# Reshaping a minibinder against TrmO

The target is the bacterial tRNA methyltransferase TrmO, or possibly one domain of it: MNATLTPIGSIETPYTTLEQCPRNTEPDGPLCKLQLHAELSEALLGLEAGRDILILYWFEHVDRTRRRQTSRKSGEYAGIFALRTPNRPNPIGAAVVRIEKIEGTTIYVRGLDCLSGTPLLDIKPARQGEDTAGENVRA

The starting design is a 65-residue minibinder: SSPFLPIEEAKKQLTEEEIKEAKKMADEYKERYKKKGIKVSGSLYDAILLSALHFIIEFYKKEKQ

Predicted structure:
Amino acid sequence: MNATLTPIGSIETPYTTLEQCPRNTEPDGPLCKLQLHAELSEALLGLEAGRDILILYWFEHVDRTRRRQTSRKSGEYAGIFALRTPNRPNPIGAAVVRIEKIEGTTIYVRGLDCLSGTPLLDIKPARQGEDTAGENVRA
Amino acid sequence: SSPFLPIEEAKKQLTEEEIKEAKKMADEYKERYKKKGIKVSGSLYDAILLSALHFIIEFYKKEKQ
Repeated sequence: MNATLTPIGSIETPYTTLEQCPRNTEPDGPLCKLQLHAELSEALLGLEAGRDILILYWFEHVDRTRRRQTSRKSGEYAGIFALRTPNRPNPIGAAVVRIEKIEGTTIYVRGLDCLSGTPLLDIKPARQGEDTAGENVRA
Repeated sequence: SSPFLPIEEAKKQLTEEEIKEAKKMADEYKERYKKKGIKVSGSLYDAILLSALHFIIEFYKKEKQ
């Protein structure tokens, strides 16, 4: 049995090289876009500007073999699953972003930390206590 | 909507005053990054400027039309 991910679209950021990418997401950062596949337009019902959403996306250029790492924030040396590092078996990024506006199947947000063209995997409503500016450190 | 156009193509959709405003926004972002300890290289500044140009295109010009 295999789990298979089918991207729901892609993320557009102003970043075309890894050197340009910030280390962390930023709520007031530069404009980015979530470009959803057109056939998913009905799935956007109920979303609107001003809402916070949790997005999941795929970091394509990371070390998927890493099992332990020192946290940049805490200095704690820990296993990958005790950390938010994208250097992990499945490099899923997670960020809470605010919807700035929706135009068709394009959702405008701010301050993502990934290359333009990054696969978008999922969108969920943000819950109390979820990251408002997650740490996705490539170390 | 459309992908992020390159800087020179984005500028063609803007007046000189709007381009000046985008540069002001990019400079403000650069200052915020510096206060957070983030080094802003020339290539990072270009990415910030590109985002600012597109913000004006998408939120300032289109909303006023």

The site combines loops with a stretch of sheet. The target's Pro14, Tyr15 and Pro30 make a largely nonpolar patch, and its Glu26 and Asp28 an acidic loop. Its strands present Leu31 and Tyr108 among the charges of Lys33, Glu100, Lys101, Glu103 and Arg110. The binder lays its third helix across patch and strands, with its second helix at the acidic loop and its N-terminus near target Lys33.

Every structure and outcome here is predicted by computation; none is measured. Each mutant is built on, and compared with, the best design so far, called the template.

## 1. Phe59 to Tyr

The binder's Phe59, on the third helix, rests against target Leu31, Glu100, Lys101 and Tyr108. With Tyr here, the modelled interface deteriorates, and the starting design remains the template. The mutant cannot be placed reliably, so no contacts explain the loss; presumably this template accommodates the added hydroxyl poorly.

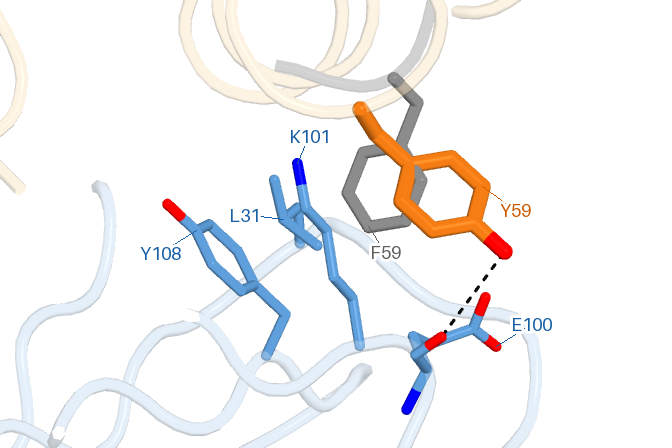
Phe59 to Tyr beside target Leu31, Glu100, Lys101 and Tyr108, with the old side chain gray, the new one orange and target residues blue. In every panel, a dashed line is a polar contact in that particular model; the description keeps to bonds found in a majority of the models.

## 2. Lys36 to Arg

On the binder's second helix, Lys36 forms a salt bridge with target Glu26. Arg leaves the modelled interface about the same and is not kept. The bridge survives, as expected when the charge is conserved, and another between binder Glu58 and target Lys101 brings no evident benefit.

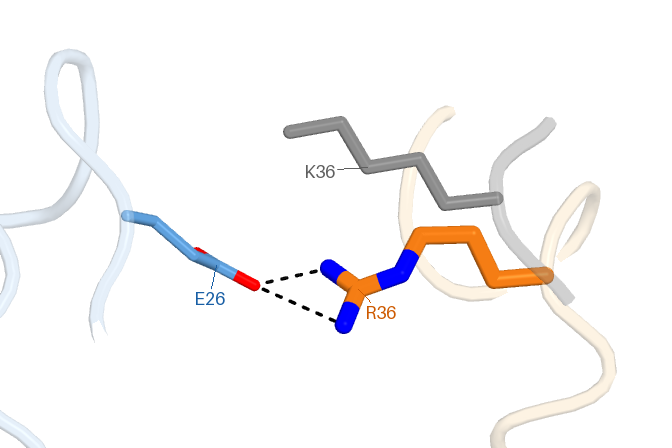
Lys36 to Arg beside target Glu26.

## 3. Ser2 to Val, Pro3 to Ala, Phe59 to Glu

The binder's Ser2 makes a backbone hydrogen bond with target Lys33, its Pro3 grazes target Glu12 and Lys33, and its Phe59 covers the target surface around Leu31 and Tyr108. The modelled interface deteriorates sharply, and all three changes are dropped. No dependable pose emerges. Trading an aromatic ring for a carboxylate beside target Glu100 is a plausible cause, but the N-terminal changes may contribute.

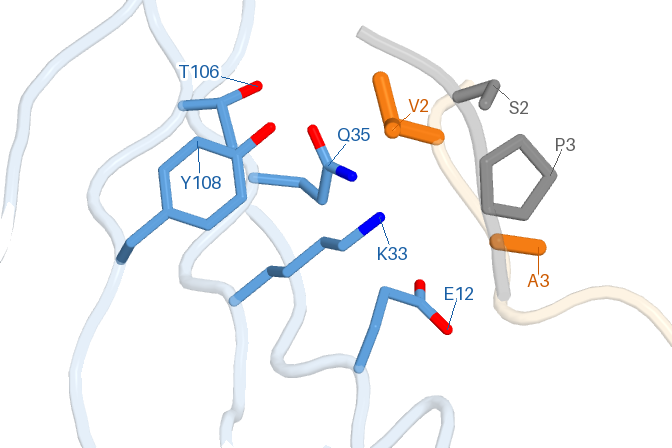
Ser2 to Val and Pro3 to Ala near target Glu12, Lys33, Gln35, Thr106 and Tyr108.

## 4. Ser51 to Tyr

Binder Ser51, on the third helix, nestles against target Pro14 and Pro30 and hydrogen-bonds to the backbone of target Leu31. Tyr makes the modelled interface deteriorate badly, so Ser stays. The binder's position becomes uncertain, probably because a large ring cannot fit where the short hydroxyl reaches the backbone.

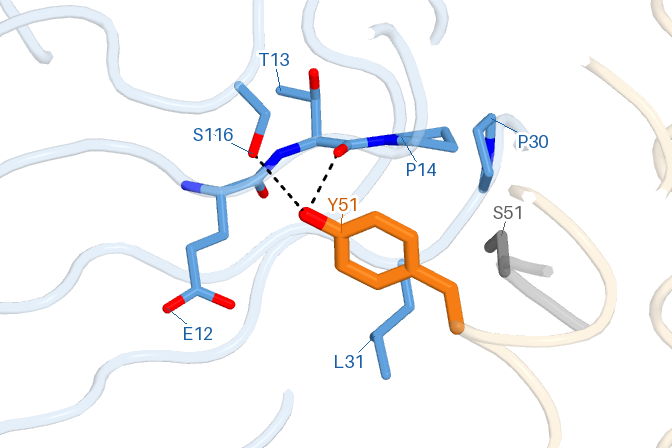
Ser51 to Tyr among target Pro14, Pro30, Leu31 and their neighbours.

## 5. Tyr29 to Met, Phe55 to Gln, Glu58 to Asp

On the binder's second helix, Tyr29 touches target Gly29 and hydrogen-bonds to target Arg110, against which binder Phe55 also lies. Binder Glu58 hydrogen-bonds to target Tyr108 and has a backbone bond with target Lys101, but sits near the like charge of target Glu103. The modelled interface improves, and this mutant becomes the template.

Met29 now lies against target Gly29 and Pro30, while Gln55 takes over hydrogen bonding to target Arg110. The shorter Asp58 keeps its predecessor's bonds, escapes target Glu103 and forms a salt bridge with target Lys33. At target Asp28, a salt bridge from binder Lys36 replaces a hydrogen bond from binder Arg32. Better polar pairing probably helps, although no single change can be credited.

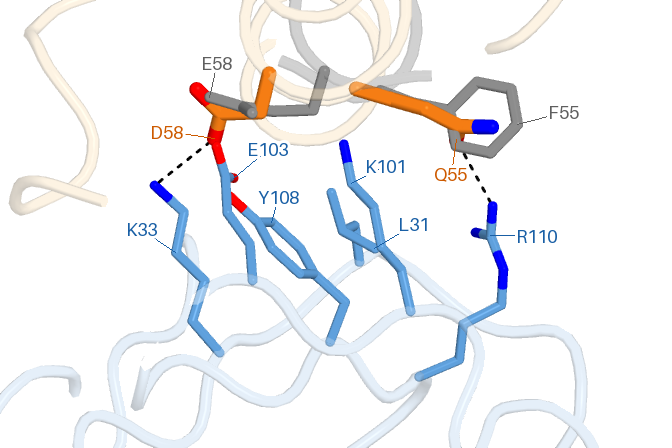
Glu58 to Asp and Phe55 to Gln with target Leu31, Lys33, Lys101, Glu103, Tyr108 and Arg110.

## 6. Gln55 to Trp

The binder's new Gln55 hydrogen-bonds to target Arg110. When Trp replaces it, the modelled interface deteriorates, and Gln is retained. The indole touches target Leu31, Glu100 and Arg110, but the hydrogen bond goes, as does the one from binder Asp58 to target Tyr108. These losses seem to outweigh both the added packing and the renewed links from binder Arg32 and Glu63 to target Asp28 and Lys101, respectively.

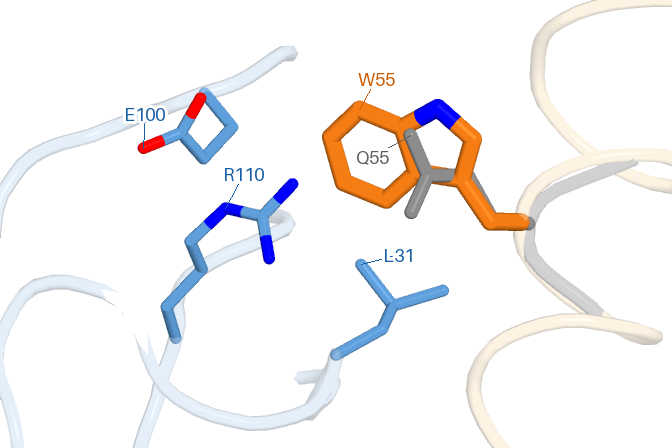
Gln55 to Trp beside target Leu31, Glu100 and Arg110.

## 7. Lys62 to Glu

Late in the binder's third helix, Lys62 makes a salt bridge with target Glu103. Reversing its charge leaves the modelled interface essentially unchanged, and the template stands. Glu62 faces a like charge and binder Asp58 loses its hydrogen bond to target Tyr108, while binder Ser1 gains one to target Thr106. The bridge appears dispensable.

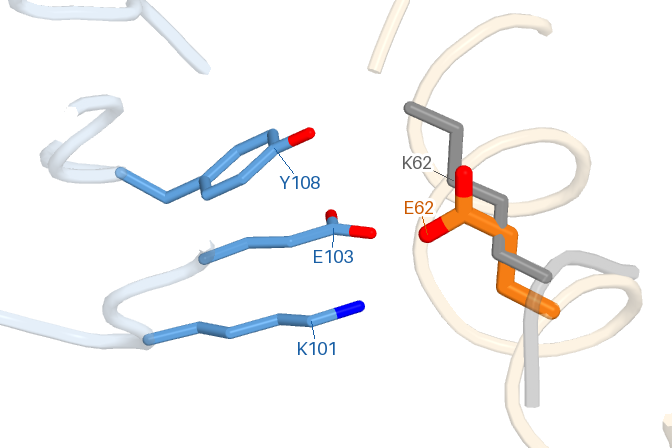
Lys62 to Glu near target Lys101, Glu103 and Tyr108.

## 8. Ser51 to Leu

Binder Ser51 still sits against target Pro14 and Pro30, bonded to the target backbone at Leu31. The modelled interface deteriorates severely with Leu, which is discarded. No trustworthy pose results. Leu is smaller than Tyr but still bulkier than Ser, and its side chain cannot hydrogen-bond, so crowding and the lost bond are both plausible causes.

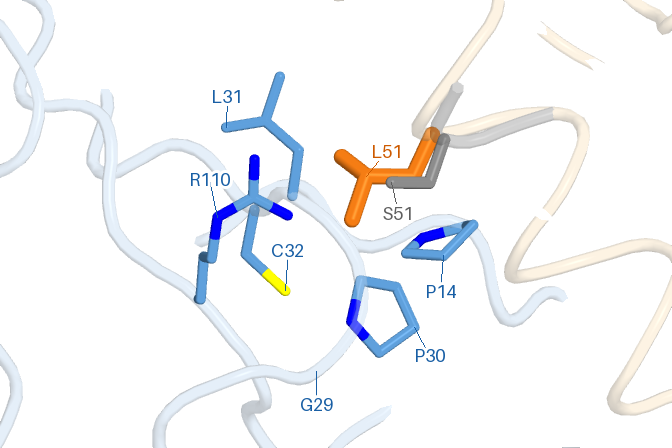
Ser51 to Leu, overlaid on the template's pose, with target Pro14, Pro30, Leu31 and Arg110.

## 9. Ile38 to Lys, Ser43 to Arg

Ile38, in a binder loop, leans on target Glu26, and binder Ser43 has a backbone hydrogen bond with target Gln20. The modelled interface holds level, and neither change is kept. Lys38 forms a salt bridge with target Glu26, perhaps adding little because binder Lys36 already pairs with it. Arg43 preserves the backbone bond.

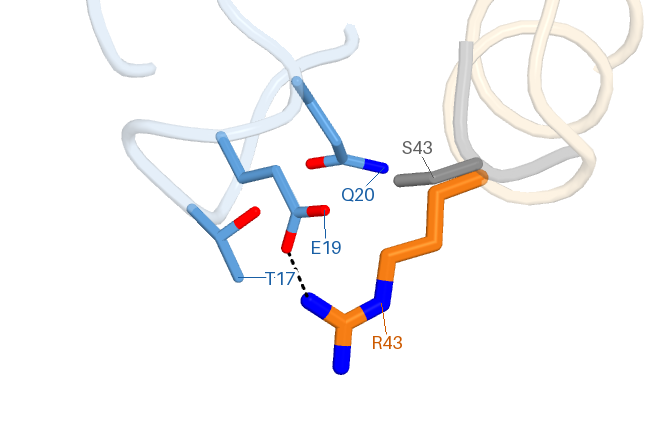
Ser43 to Arg near target Thr17, Glu19 and Gln20.

## 10. Phe59 to Tyr

Binder Phe59 still contacts target Leu31, Glu100, Lys101 and Tyr108, now in a template carrying Met29, Gln55 and Asp58. This time the modelled interface improves, and Tyr59 is carried forward. The ring keeps its contacts and adds a hydrogen bond to target Glu100. Since the same change hurt in mutant 1, the intervening changes probably let the hydroxyl settle into a useful position.

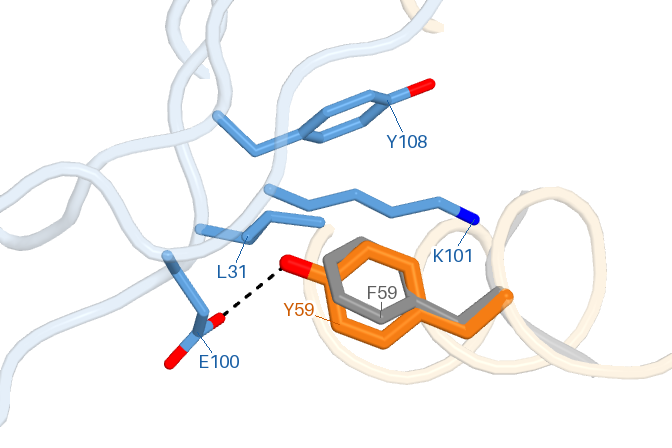
Phe59 to Tyr among target Leu31, Glu100, Lys101 and Tyr108.

## 11. Lys36 to Phe, Ser51 to Tyr

Binder Lys36 pairs with target Glu26 and Asp28, while binder Ser51 touches target Pro30 and Leu31 and bonds to the latter's backbone. The modelled interface deteriorates steeply, and the template is unchanged. The mutant has no convincing placement. Tyr51 alone did similar damage earlier and may suffice here, leaving the cost of Phe36 unknown.

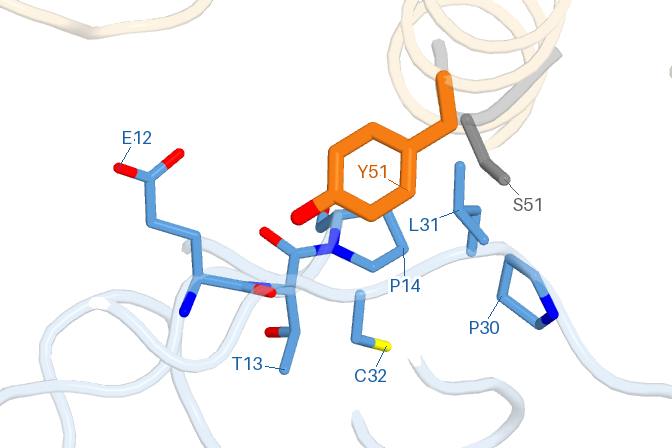
Ser51 to Tyr with target Pro14, Pro30, Leu31 and Cys32.

## 12. Tyr59 to Lys

The binder's Tyr59 lies against target Leu31, Glu100, Lys101 and Tyr108, hydrogen-bonding to the glutamate. With Lys, the modelled interface deteriorates greatly, so Tyr stays. Lys59 finds no lasting partner despite the nearby acid. Binder Phe4 and Asp58 also lose contacts with target Lys33, and binder Ser1 its packing against target Thr106, suggesting that the ring steadies the wider interface.

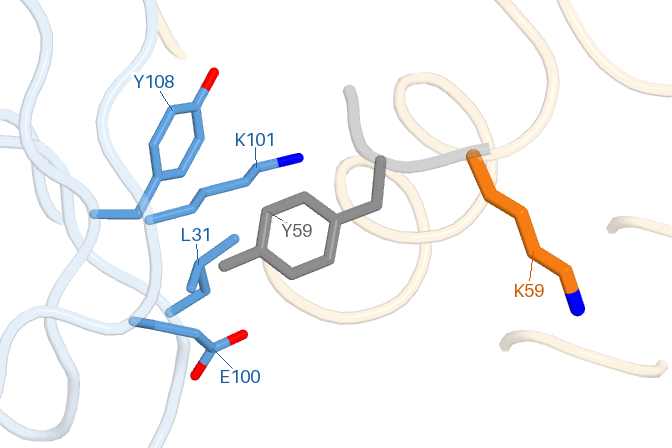
Tyr59 to Lys beside target Leu31, Glu100, Lys101 and Tyr108.

## 13. Ser2 to Gln

Binder Ser2 meets target Lys33 through a backbone hydrogen bond. Gln makes no real difference to the modelled interface and is not adopted. The bond persists, presumably being indifferent to the side chain, although binder Ser1 no longer rests against target Thr106.

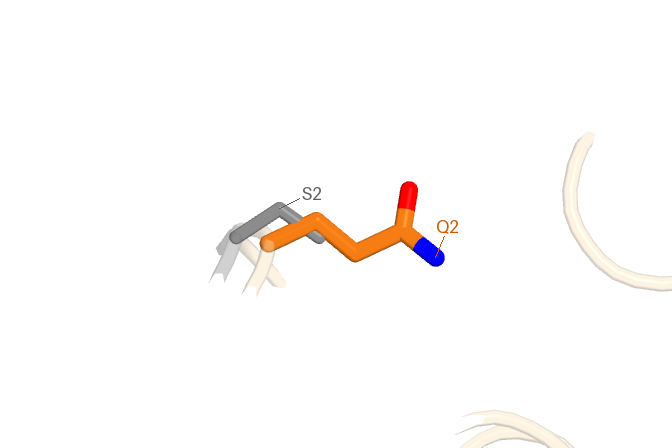
Ser2 to Gln, with no target residue close enough to draw.

## 14. Lys36 to Arg

In this template, binder Lys36 bridges to both Glu26 and Asp28 of the target. The modelled interface is much the same with Arg, and Lys remains. Arg36 pairs only with target Glu26, so the bridge to Asp28 seems to matter little.

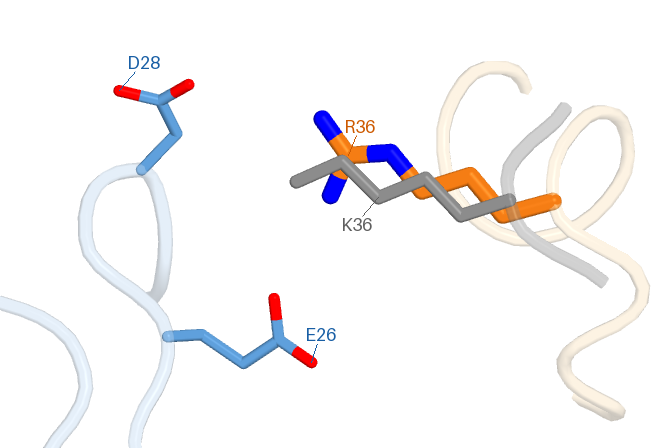
Lys36 to Arg beside target Glu26 and Asp28.

## 15. Leu44 to Phe

Early in the binder's third helix, Leu44 only brushes target Tyr15 and Gln20. Phe improves the modelled interface and joins the template. Its ring settles against target Tyr15 and Pro22, probably filling nonpolar space that Leu leaves open; aromatic faces suit both tyrosine and proline rings. Binder Ser1 loses its packing against target Thr106.

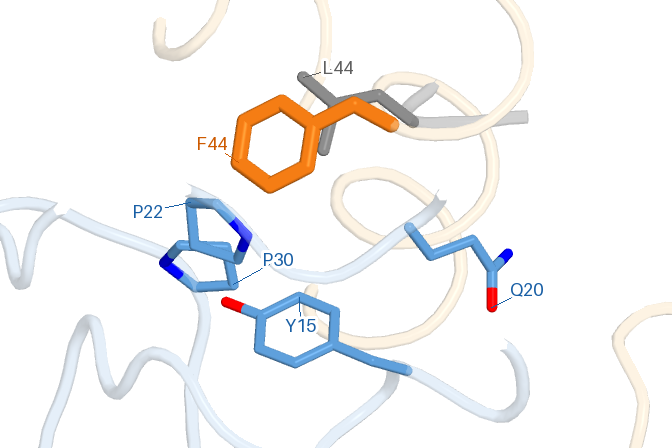
Leu44 to Phe with target Tyr15, Gln20, Pro22 and Pro30.

## 16. Lys62 to Ser

Binder Lys62 now makes only glancing contact with target Glu103. After shortening to Ser, the modelled interface neither improves nor deteriorates appreciably, and the template stands. Ser62 is just as marginal, which again suggests a peripheral position.

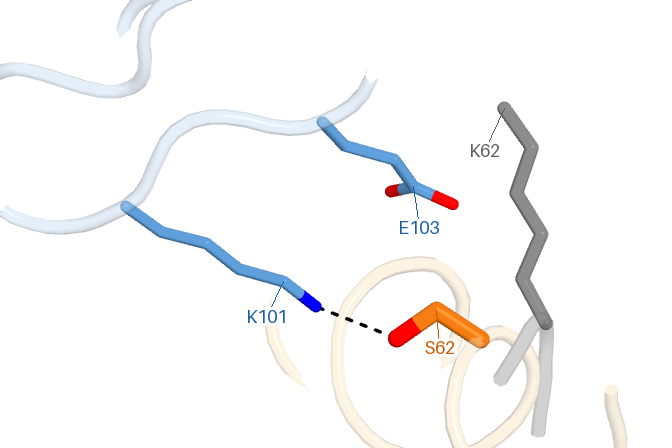
Lys62 to Ser near target Lys101 and Glu103.

## 17. Ser2 to Ala

This change removes the hydroxyl from binder Ser2, which has a backbone bond with target Lys33. The modelled interface stays about as it was, and Ser is retained. Ala keeps the bond, as Gln did, consistent with the main chain doing the work.

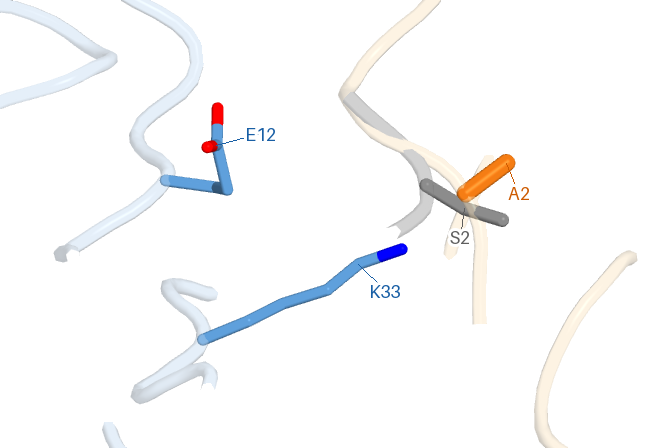
Ser2 to Ala near target Glu12 and Lys33.

## 18. His54 to Tyr

His54, on the binder's third helix, lightly touches target Leu31. Tyr causes the modelled interface to deteriorate drastically and is rejected. The complex can no longer be placed with confidence. So faint an original contact does not explain this, though the larger ring may lack room.

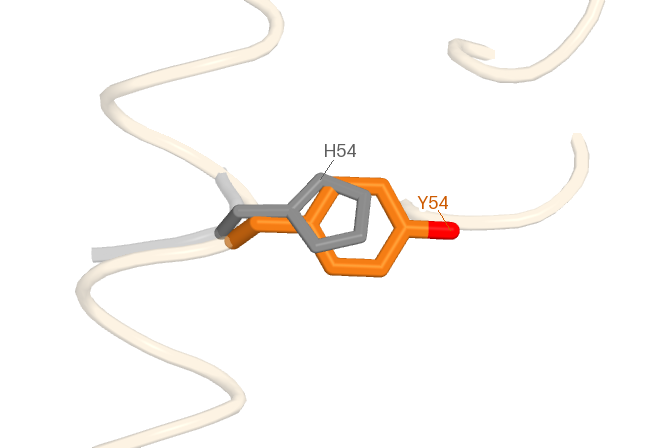
His54 to Tyr, overlaid on the template's pose, with no target residue close enough to draw.

## 19. Gln13 to Tyr, His54 to Asn

Gln13, on the binder's first helix, has no persistent contact with the target, and binder His54 just reaches target Leu31. The modelled interface improves, and both changes are kept. Neither new residue holds a target contact. Elsewhere, binder Ser1 gains a hydrogen bond to target Lys33 and backbone bonds with target Gln35 and Thr106. Binder Ser51 loses its packing against target Leu31, and binder Asp58 its backbone bond with target Lys101. The benefit looks indirect and cannot be assigned to either change.

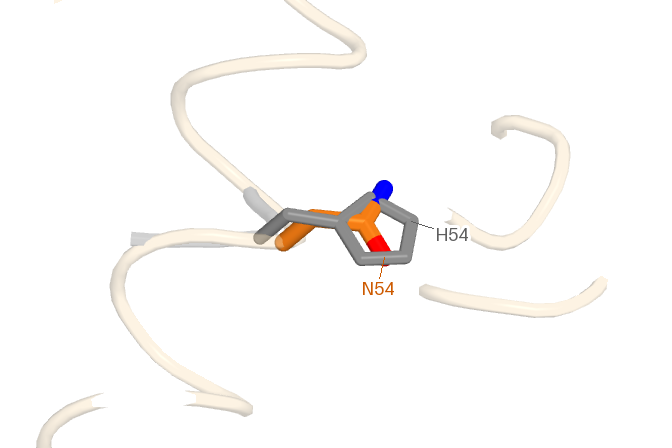
His54 to Asn, with no target residue near enough to show.

## The resulting design

Mutant 19 is the best design overall: SSPFLPIEEAKKYLTEEEIKEAKKMADEMKERYKKKGIKVSGSFYDAILLSALNQIIDYYKKEKQ

It differs from the start by Tyr13, Met29, Phe44, Asn54, Gln55, Asp58 and Tyr59. Its modelled interface is greatly improved and is predicted with confidence.

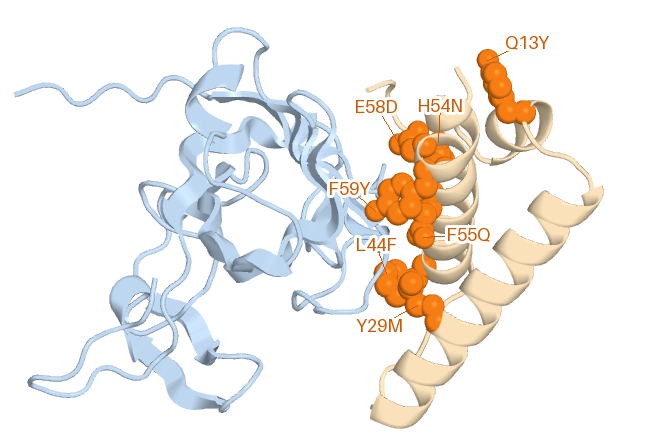
The final complex, with the target pale blue, the binder pale orange and side chains that differ from the start as orange spheres.

## What this target wants from a binder

The predictions favor a third helix with aromatic contacts at both ends of the site: binder Phe44 against target Tyr15 and Pro22, and a ring at binder position 59 against target Leu31 and Tyr108. Tyr59 adds a hydrogen bond to target Glu100, but surpasses Phe only in the template carrying Met29, Gln55 and Asp58. Between the rings, binder Ala47 and Leu50 cover target Pro14, and binder position 51 appears to need a small side chain that can bond to the target backbone, as Ser does.

Over the charged strands, the models favor matched polar partners, with binder Gln55 at target Arg110 and binder Asp58 at target Lys33 and Tyr108, though Asp58 is never tested alone. On the flanks, either Lys or Arg at binder position 36 suits the acidic loop, while binder Ser1, Ser2 and Phe4 gather around target Lys33.

Little is predicted to come from the replacements tried at binder positions 38, 43 and 62, or from Gln or Ala at 2. The predictions argue against bulk at binder position 51, Tyr at 54, Trp at 55, and a charged side chain in place of the ring at 59.